# Mutating a minibinder against a Photobacterium outer membrane protein

The target is an outer membrane protein beta-barrel domain-containing protein from Photobacterium leiognathi.

Target sequence: MKFLLIIFIALFSLQSKANTTEISLGIGVSNFKNDIEEYRHDSNRAGLVVDFNYYPIKDDLTYGEINFGVGLGFINFGKYKGSLLIEDKLVTDELKESLVTPGLGFSALLATKYEYNDTFLEVSIGTLYWSYNVDIGNDVYNSRGNSAIYSAEIGHVIYDHFSLSLSAHTSKYKKNRSSLYSINLTYYFL

The site spans several beta strands and their adjoining loops. A 66-residue minibinder meets it with a short strand, which pairs with one of the target's, and three helices.

Starting binder: QYYEIKDDDDSAYQVVAEILAGGRTIENLAKAIIVLNIFSDDSEEVKKLLKELFKELAEAMKKKEQ

The two are predicted to dock like this:
Amino acid sequence: MKFLLIIFIALFSLQSKANTTEISLGIGVSNFKNDIEEYRHDSNRAGLVVDFNYYPIKDDLTYGEINFGVGLGFINFGKYKGSLLIEDKLVTDELKESLVTPGLGFSALLATKYEYNDTFLEVSIGTLYWSYNVDIGNDVYNSRGNSAIYSAEIGHVIYDHFSLSLSAHTSKYKKNRSSLYSINLTYYFL
Amino acid sequence: QYYEIKDDDDSAYQVVAEILAGGRTIENLAKAIIVLNIFSDDSEEVKKLLKELFKELAEAMKKKEQ
Repeated sequence: MKFLLIIFIALFSLQSKANTTEISLGIGVSNFKNDIEEYRHDSNRAGLVVDFNYYPIKDDLTYGEINFGVGLGFINFGKYKGSLLIEDKLVTDELKESLVTPGLGFSALLATKYEYNDTFLEVSIGTLYWSYNVDIGNDVYNSRGNSAIYSAEIGHVIYDHFSLSLSAHTSKYKKNRSSLYSINLTYYFL
Repeated sequence: QYYEIKDDDDSAYQVVAEILAGGRTIENLAKAIIVLNIFSDDSEEVKKLLKELFKELAEAMKKKEQ
């Protein structure tokens, strides 16, 4: 918490020269994968992402512009119901269902965005601070930590200060991979 | 009923051991398998332990049927 606040304050303290600040809201499909075949789970759920990006470094190219910046984000990958499958016919009421919540995640990203005309392509890499919950019966098992997160986005400016885009965010924790594929609306400040 | 698991395999093993110390019942074996599956690395040691726990759960389910 403190570390993210310090980064946020530092980003807004930078002197603005040819800066682009933007906020994005994305909704879409979140995919969860776990490597163990006997663990049956929901694969897709609704998910959302909010990204706040700041691009202080801009270079003009012969065709287009390349921008470098940082982002802070919030991702909700949703909740996934899962259960164990034991042999082909030995599923009993004694087997416990679980609710896996990959959790709410906060991200800090380094981003590169190529723009040509009103079309852009962005790739990002960073860290995701997550909280995994697994509910089984009356028990909750929790872990918190950081994992690498990667994103890619392609979009188009549709009005003066708005763009529409498609993006993918993906992060792996142990044997679990969470990915969010979203349609995004972005507002550009300044 | 909150159990905190640190982001390492030793913490997950400790929680699994605590679950199973309460009895190696069908319920506790299932809990142990799910916890180990979600919170442990994809190491050969973890794969072996999961295989053993799955086998034990299957045996326990067969005995209850009889």

Every structure and outcome here is computed, and none has been measured. Each step mutates the template, meaning the best design so far, and is compared with it. Residues belong to the binder unless labelled as the target's.

## Step 1: I38->M

I38, in the second helix, rests against target V134 and N176. If the binder takes on methionine here, its engagement is predicted to suffer, so the template stays. M38 keeps the backbone hydrogen bond to target N176 and reaches target Y39 and V100. Despite that reach, a flexible chain may fit less well than compact, branched isoleucine.

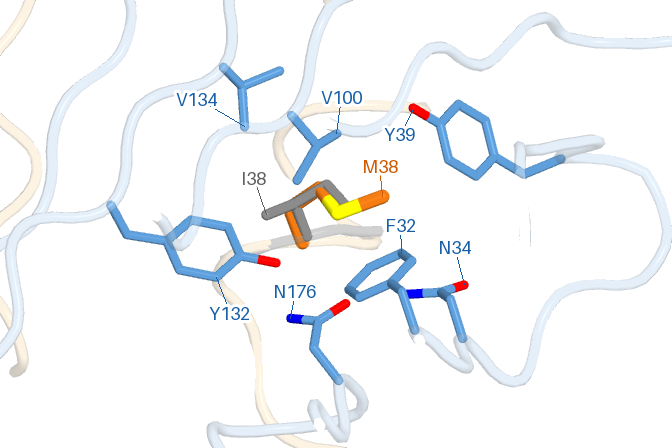
I38->M near target Y39, V100, V134 and N176, with the old side chain gray, the new one orange and target residues blue. Each close-up shows one of several predicted models, with close polar atoms joined by dashes; the description keeps to bonds found in a majority of the models.

## Step 2: I19->L and F39->Y

I19, in the first helix, touches target Y141. F39 ends the second helix and lies among target V134, Y141, N142, S143 and Y173. On this prediction, the pair would make binding no different, and it is not kept. L19 still meets target Y141, while Y39 adds hydrogen bonds to the backbone of target Y132 and Y141 without evident benefit.

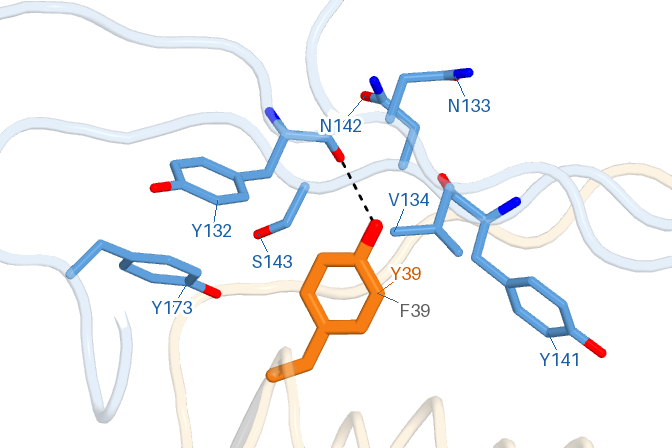
F39->Y among target Y132, V134, Y141 and Y173.

## Step 3: F39->Y

Now F39, the ring against target V134 and Y141, changes alone. Tyrosine leaves modelled binding about as it is, and the template stands. It hydrogen-bonds to the backbone of target Y132, V134 and Y141, which here may only repay the cost of taking a hydroxyl out of water.

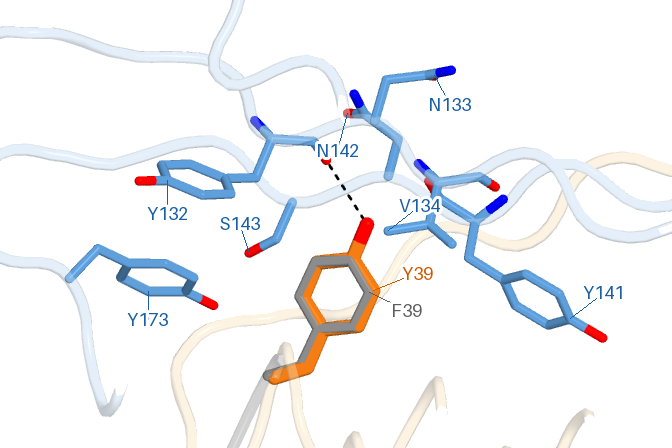
F39->Y beside target Y132, V134, Y141 and S143.

## Step 4: D9->N

D9, in the first helix, has no consistent contact with the target. With asparagine there, engagement is expected to be preserved, and the mutation is not carried forward. N9 only grazes target K174, so the position is probably too peripheral for this swap to matter.

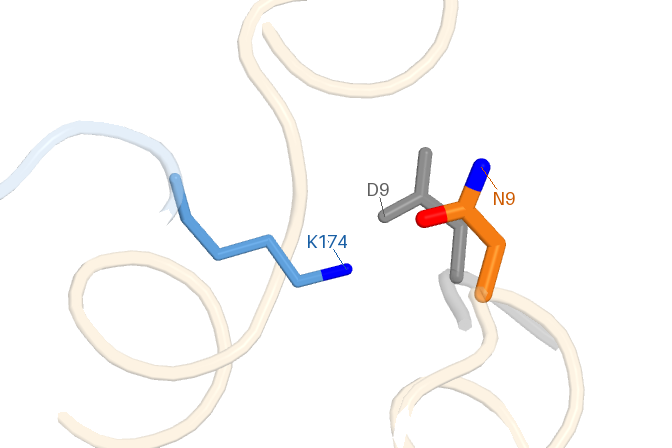
D9->N near target K174.

## Step 5: E4->F and E65->K

E4, on the strand, just brushes target N142, while E65, in the third helix, has no regular partner. Predicted binding is about the same, leaving the template unchanged. F4 lies across target N142 and R144, and K65 meets the like-charged target K89. Their effects could cancel, or both could be small.

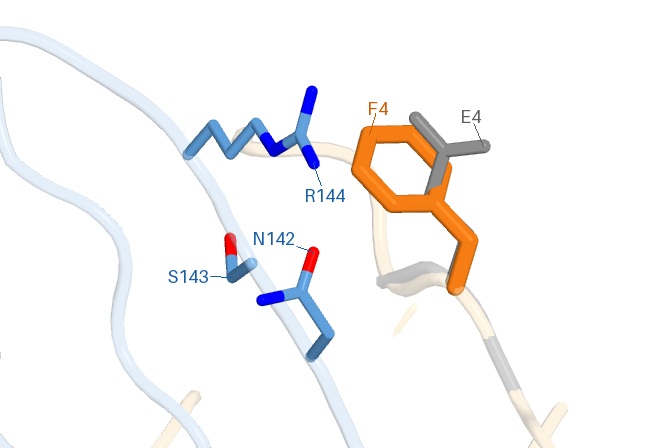
E4->F alongside target N142, S143 and R144.

## Step 6: F39->H

Histidine replaces the F39 ring that touches target V134, Y141 and Y173. This weakens computed binding and is dropped. H39 hydrogen-bonds to target S143 and the backbone of target Y141, but loses target Y173. The site seems to prefer a larger, more hydrophobic ring, even when a smaller one finds polar partners.

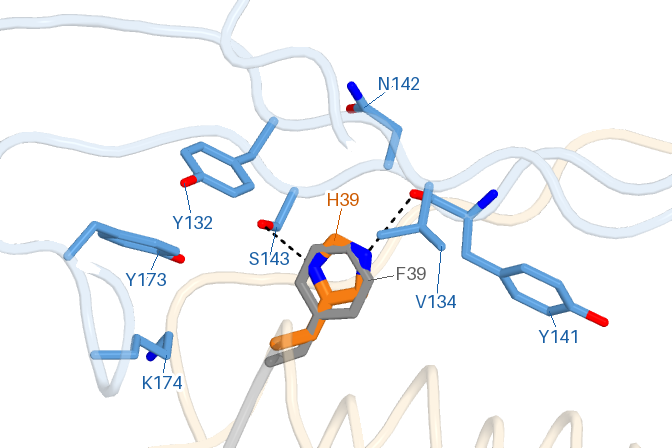
F39->H among target V134, Y141, S143 and Y173.

## Step 7: N37->T

N37, in the second helix, hydrogen-bonds to target N34, touches target I36 and bonds through its backbone to target K175. If the binder takes on threonine, its engagement is predicted to be enhanced, and this design becomes the template.

T37 makes a backbone hydrogen bond to target N34 and nestles against target I36 and Y39, giving up the bond to target K175. Its short, branched side chain carries a methyl group, which plausibly suits those hydrophobic neighbours better than an amide does.

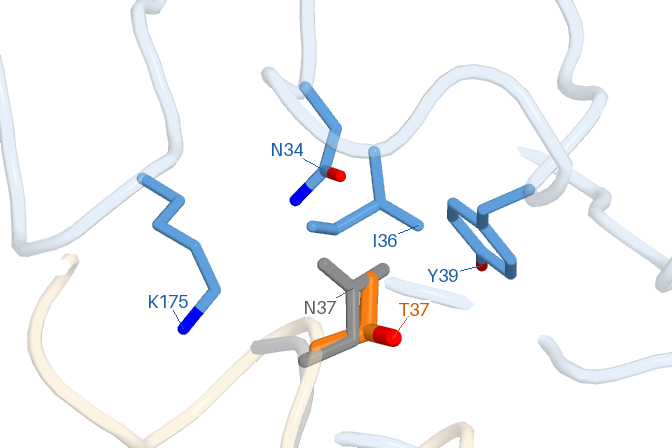
N37->T with target N34, I36, Y39 and K175.

## Step 8: F39->Y and K64->H

F39 still sits among target V134, Y141 and Y173, and K64, in the third helix, forms a salt bridge with target E94. On this prediction, the pair would make binding stronger, so both mutations join T37 in the template.

Y39 hydrogen-bonds to the backbone of target Y132 and Y141 and leaves target Y173, while its own backbone bonds to target K174. H64 loses the salt bridge and hardly reaches target E94. The contacts point toward the tyrosine, but this step cannot apportion credit.

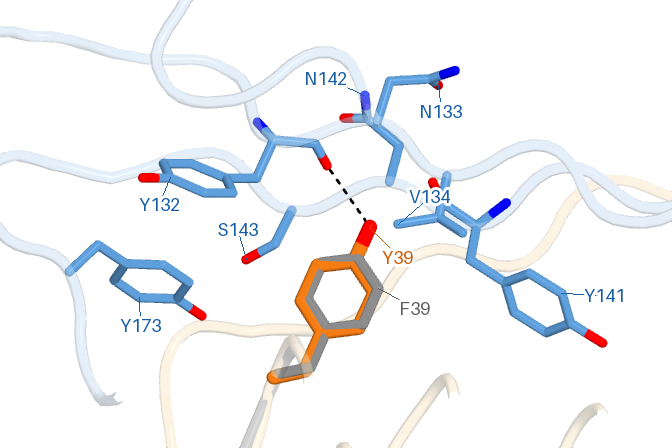
F39->Y with target Y132, V134, Y141 and Y173.

## Step 9: S40->T

S40, in the loop after the second helix, bonds through its backbone to target K175. Threonine leaves predicted binding much as it is, so serine stays. T40 keeps that bond and adds a side-chain hydrogen bond to the same lysine, perhaps worth little where water competes.

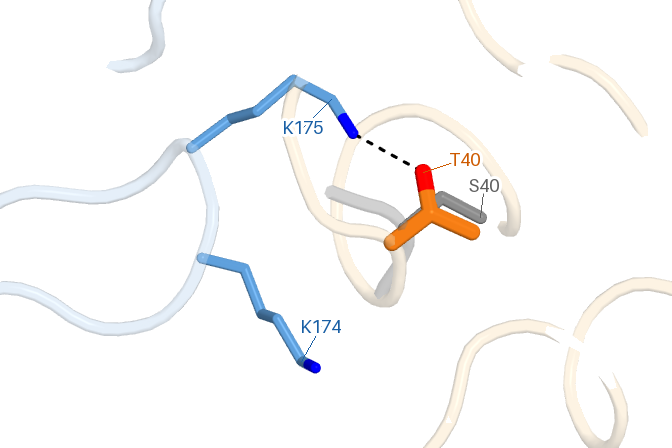
S40->T beside target K174 and K175.

## Step 10: T37->N

T37 leans on target I36 and Y39. If the binder returns to asparagine, its engagement is expected to be impaired, so threonine remains. N37 recovers its original hydrogen bonds but loses target Y39, supporting the idea that a snug hydrophobic fit matters more here than the amide's bonding.

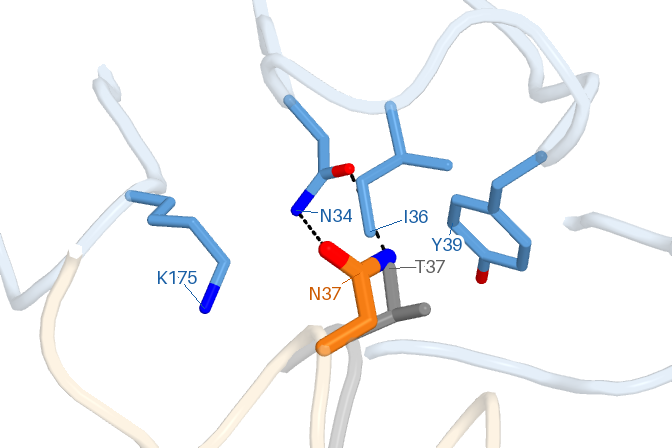
T37->N with target N34, I36, Y39 and K175.

## Step 11: E27->L and S40->R

E27, early in the second helix, touches target L95, and the S40 backbone bonds to target K175. The pair makes predicted binding far weaker and is discarded.

L27 contacts target E94 and L95, and R40 forms a salt bridge with target D35. However, the backbone bonds from positions 36 and 40 to target K175 disappear. Bulky arginine may disturb that arrangement, though neither mutation is tested alone.

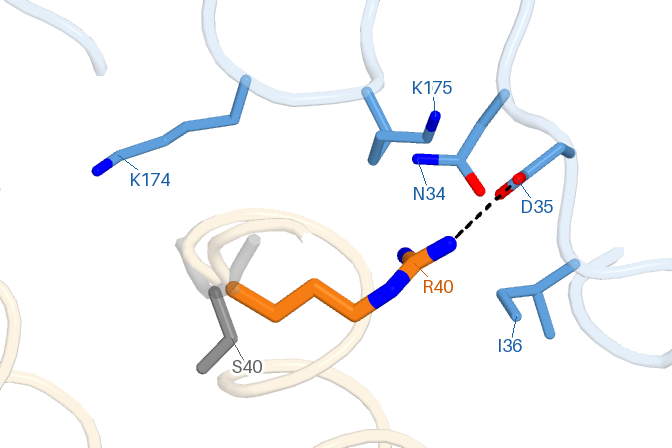
S40->R near target D35, K174 and K175.

## Step 12: T37->N and K62->R

T37 meets target I36 and Y39, while K62, in the third helix, pairs with target E87. Together the mutations weaken modelled binding, and neither is kept. R62 preserves the salt bridge, and N37 again loses target Y39. Since T37->N is unfavorable alone, it could account for this result.

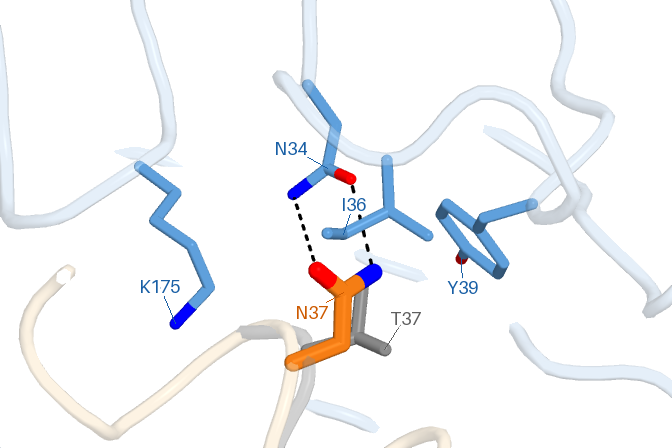
T37->N beside target N34, I36 and Y39.

## Step 13: V15->M

V15, in the first helix, rests on target Y141. With methionine, engagement is predicted to be preserved, and the template keeps valine. M15 touches the same ring and finds no new partner, so its extra length seems tolerated but unused.

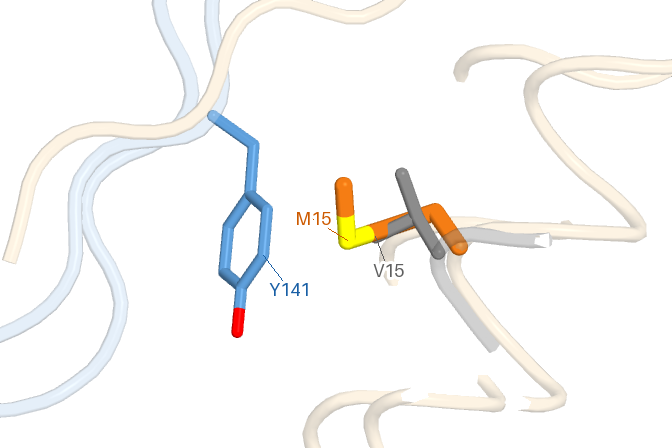
V15->M against target Y141.

## Step 14: Y39->F

The binder's Y39 hydrogen-bonds to the backbone of target Y132 and Y141. On this prediction, removing its hydroxyl would make binding weaker, so tyrosine stays.

F39 regains target Y173 but loses those bonds and the backbone bond to target K174. This isolates a contribution from tyrosine in the present template, although it is neutral in the starting design. Nearby T37 may help position it, but the contacts do not settle why the backgrounds differ.

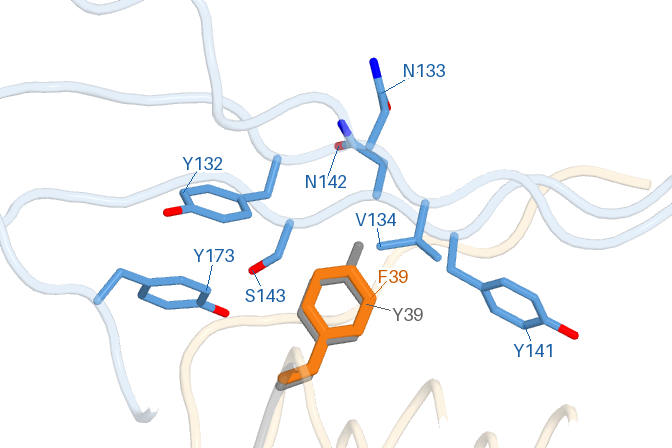
Y39->F among target Y132, V134, Y141 and Y173.

## Step 15: T37->Y

T37 fits against target I36 and Y39, with a backbone bond to target N34. Tyrosine here greatly weakens computed binding and is rejected. Y37 hydrogen-bonds to target E38 but loses target N34 and Y39, while L50 and F54 come away from target I36. The ring is probably too large and displaces neighbouring contacts.

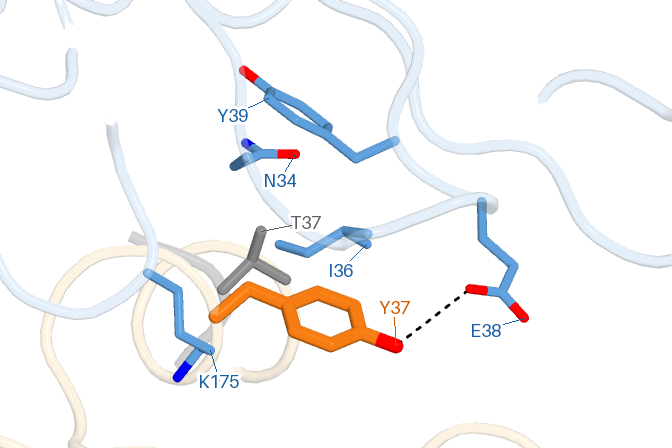
T37->Y near target N34, I36, E38 and Y39.

## Step 16: I33->F and F54->K

I33, in the second helix, touches target L84, and F54, in the third, covers target I36, E38, L84 and I86. If the binder takes on both mutations, its engagement is expected to suffer, so the template holds.

F33 spreads to target I36 and E38. K54 forms a salt bridge with target E38 but loses target I36 and L84. A charge may be a poor substitute for a ring on this largely hydrophobic patch, though crowding by F33 could also contribute.

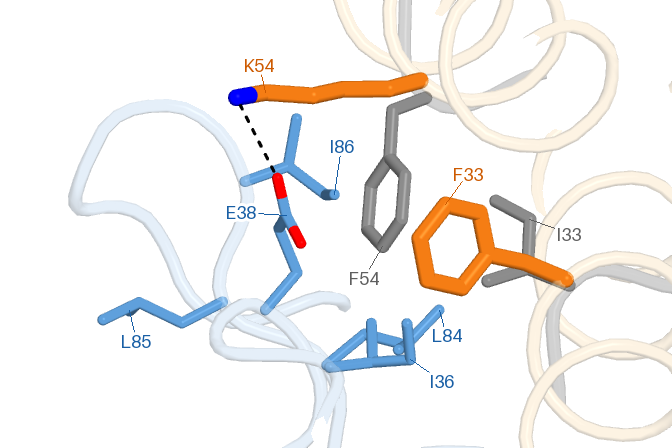
I33->F and F54->K with target I36, E38, L84 and I86.

## Step 17: I5->W and I38->N

I5 touches target Y141 and makes backbone bonds to target N142 and S143, while I38 lies against target V134. Predicted binding becomes much weaker, and both mutations are dropped.

W5 retains the strand pairing and broadens its contact. N38 hydrogen-bonds to target Y39 and N176 but loses the backbone bond to the latter. An amide beside hydrophobic target V134 is a plausible cause, although tryptophan's bulk cannot be excluded.

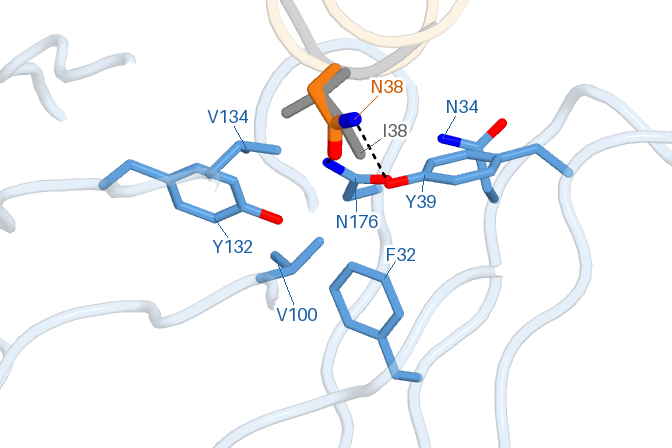
I38->N among target Y39, V100, V134 and N176.

## Step 18: E27->V and A30->L

In the second helix, E27 touches target L95 and A30 touches target K96. The pair weakens modelled binding and is not adopted. V27 shifts to target E94, and L30 reaches target L84, V91 and L95. The added hydrophobic contact does not explain the decline, and either mutation could be responsible.

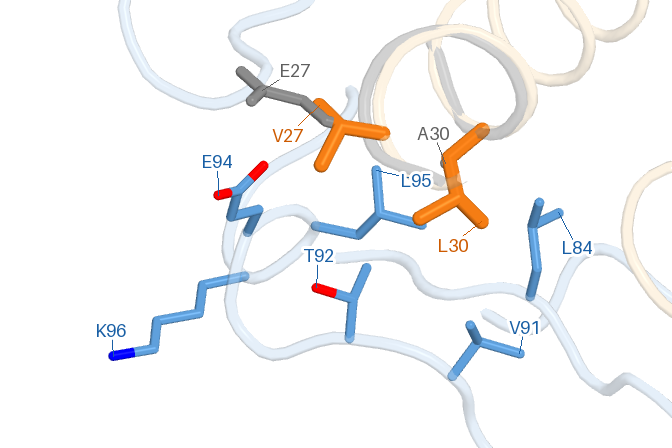
E27->V and A30->L near target L84, V91, E94, L95 and K96.

## What the target wants from a binder

The best design comes from step 8 and carries N37->T, F39->Y and K64->H. It is predicted to bind far better than the starting design, and its interface is modelled with confidence.

Final binder: QYYEIKDDDDSAYQVVAEILAGGRTIENLAKAIIVLTIYSDDSEEVKKLLKELFKELAEAMKKHEQ

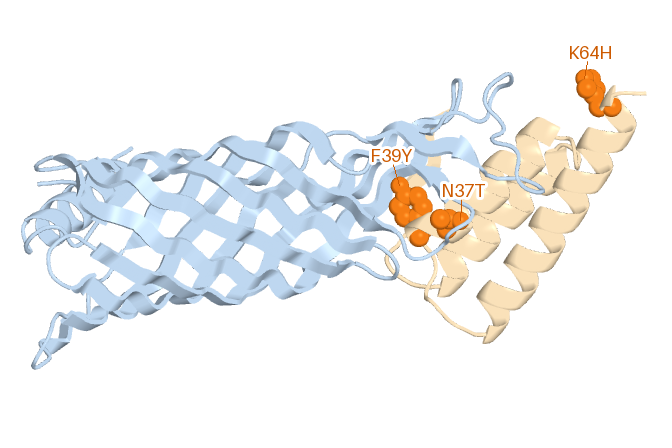
The final complex, with the target pale blue, the binder pale orange and side chains that differ from the start as orange spheres.

The predictions favor a close fit at the end of the second helix. Position 37 does best with small, branched threonine against target I36 and Y39, and position 38 with isoleucine against target V134. Position 39 calls for a large aromatic ring, preferably, in the final background, a tyrosine that bonds to the backbone of target Y132 and Y141.

Around this core, the favored design retains strand pairing with target V140 and N142, backbone bonds to target K175 and N176, and hydrophobic cover from I5, V15 and I19 over target Y141 and from I33 and F54 around target L84. The substitutions tried at positions 4, 9, 15, 19 and 65 change little.

The predictions argue against asparagine or tyrosine at 37, methionine at 38 and histidine at 39. Paired mutations also cast doubt, less directly, on a polar residue at 38, tryptophan at 5, positive charge at 40 or 54, hydrophobic replacements at 27 and added bulk at 30 or 33. An extra salt bridge or hydrogen bond is no assurance of better predicted binding, particularly when it costs existing packing or backbone bonds.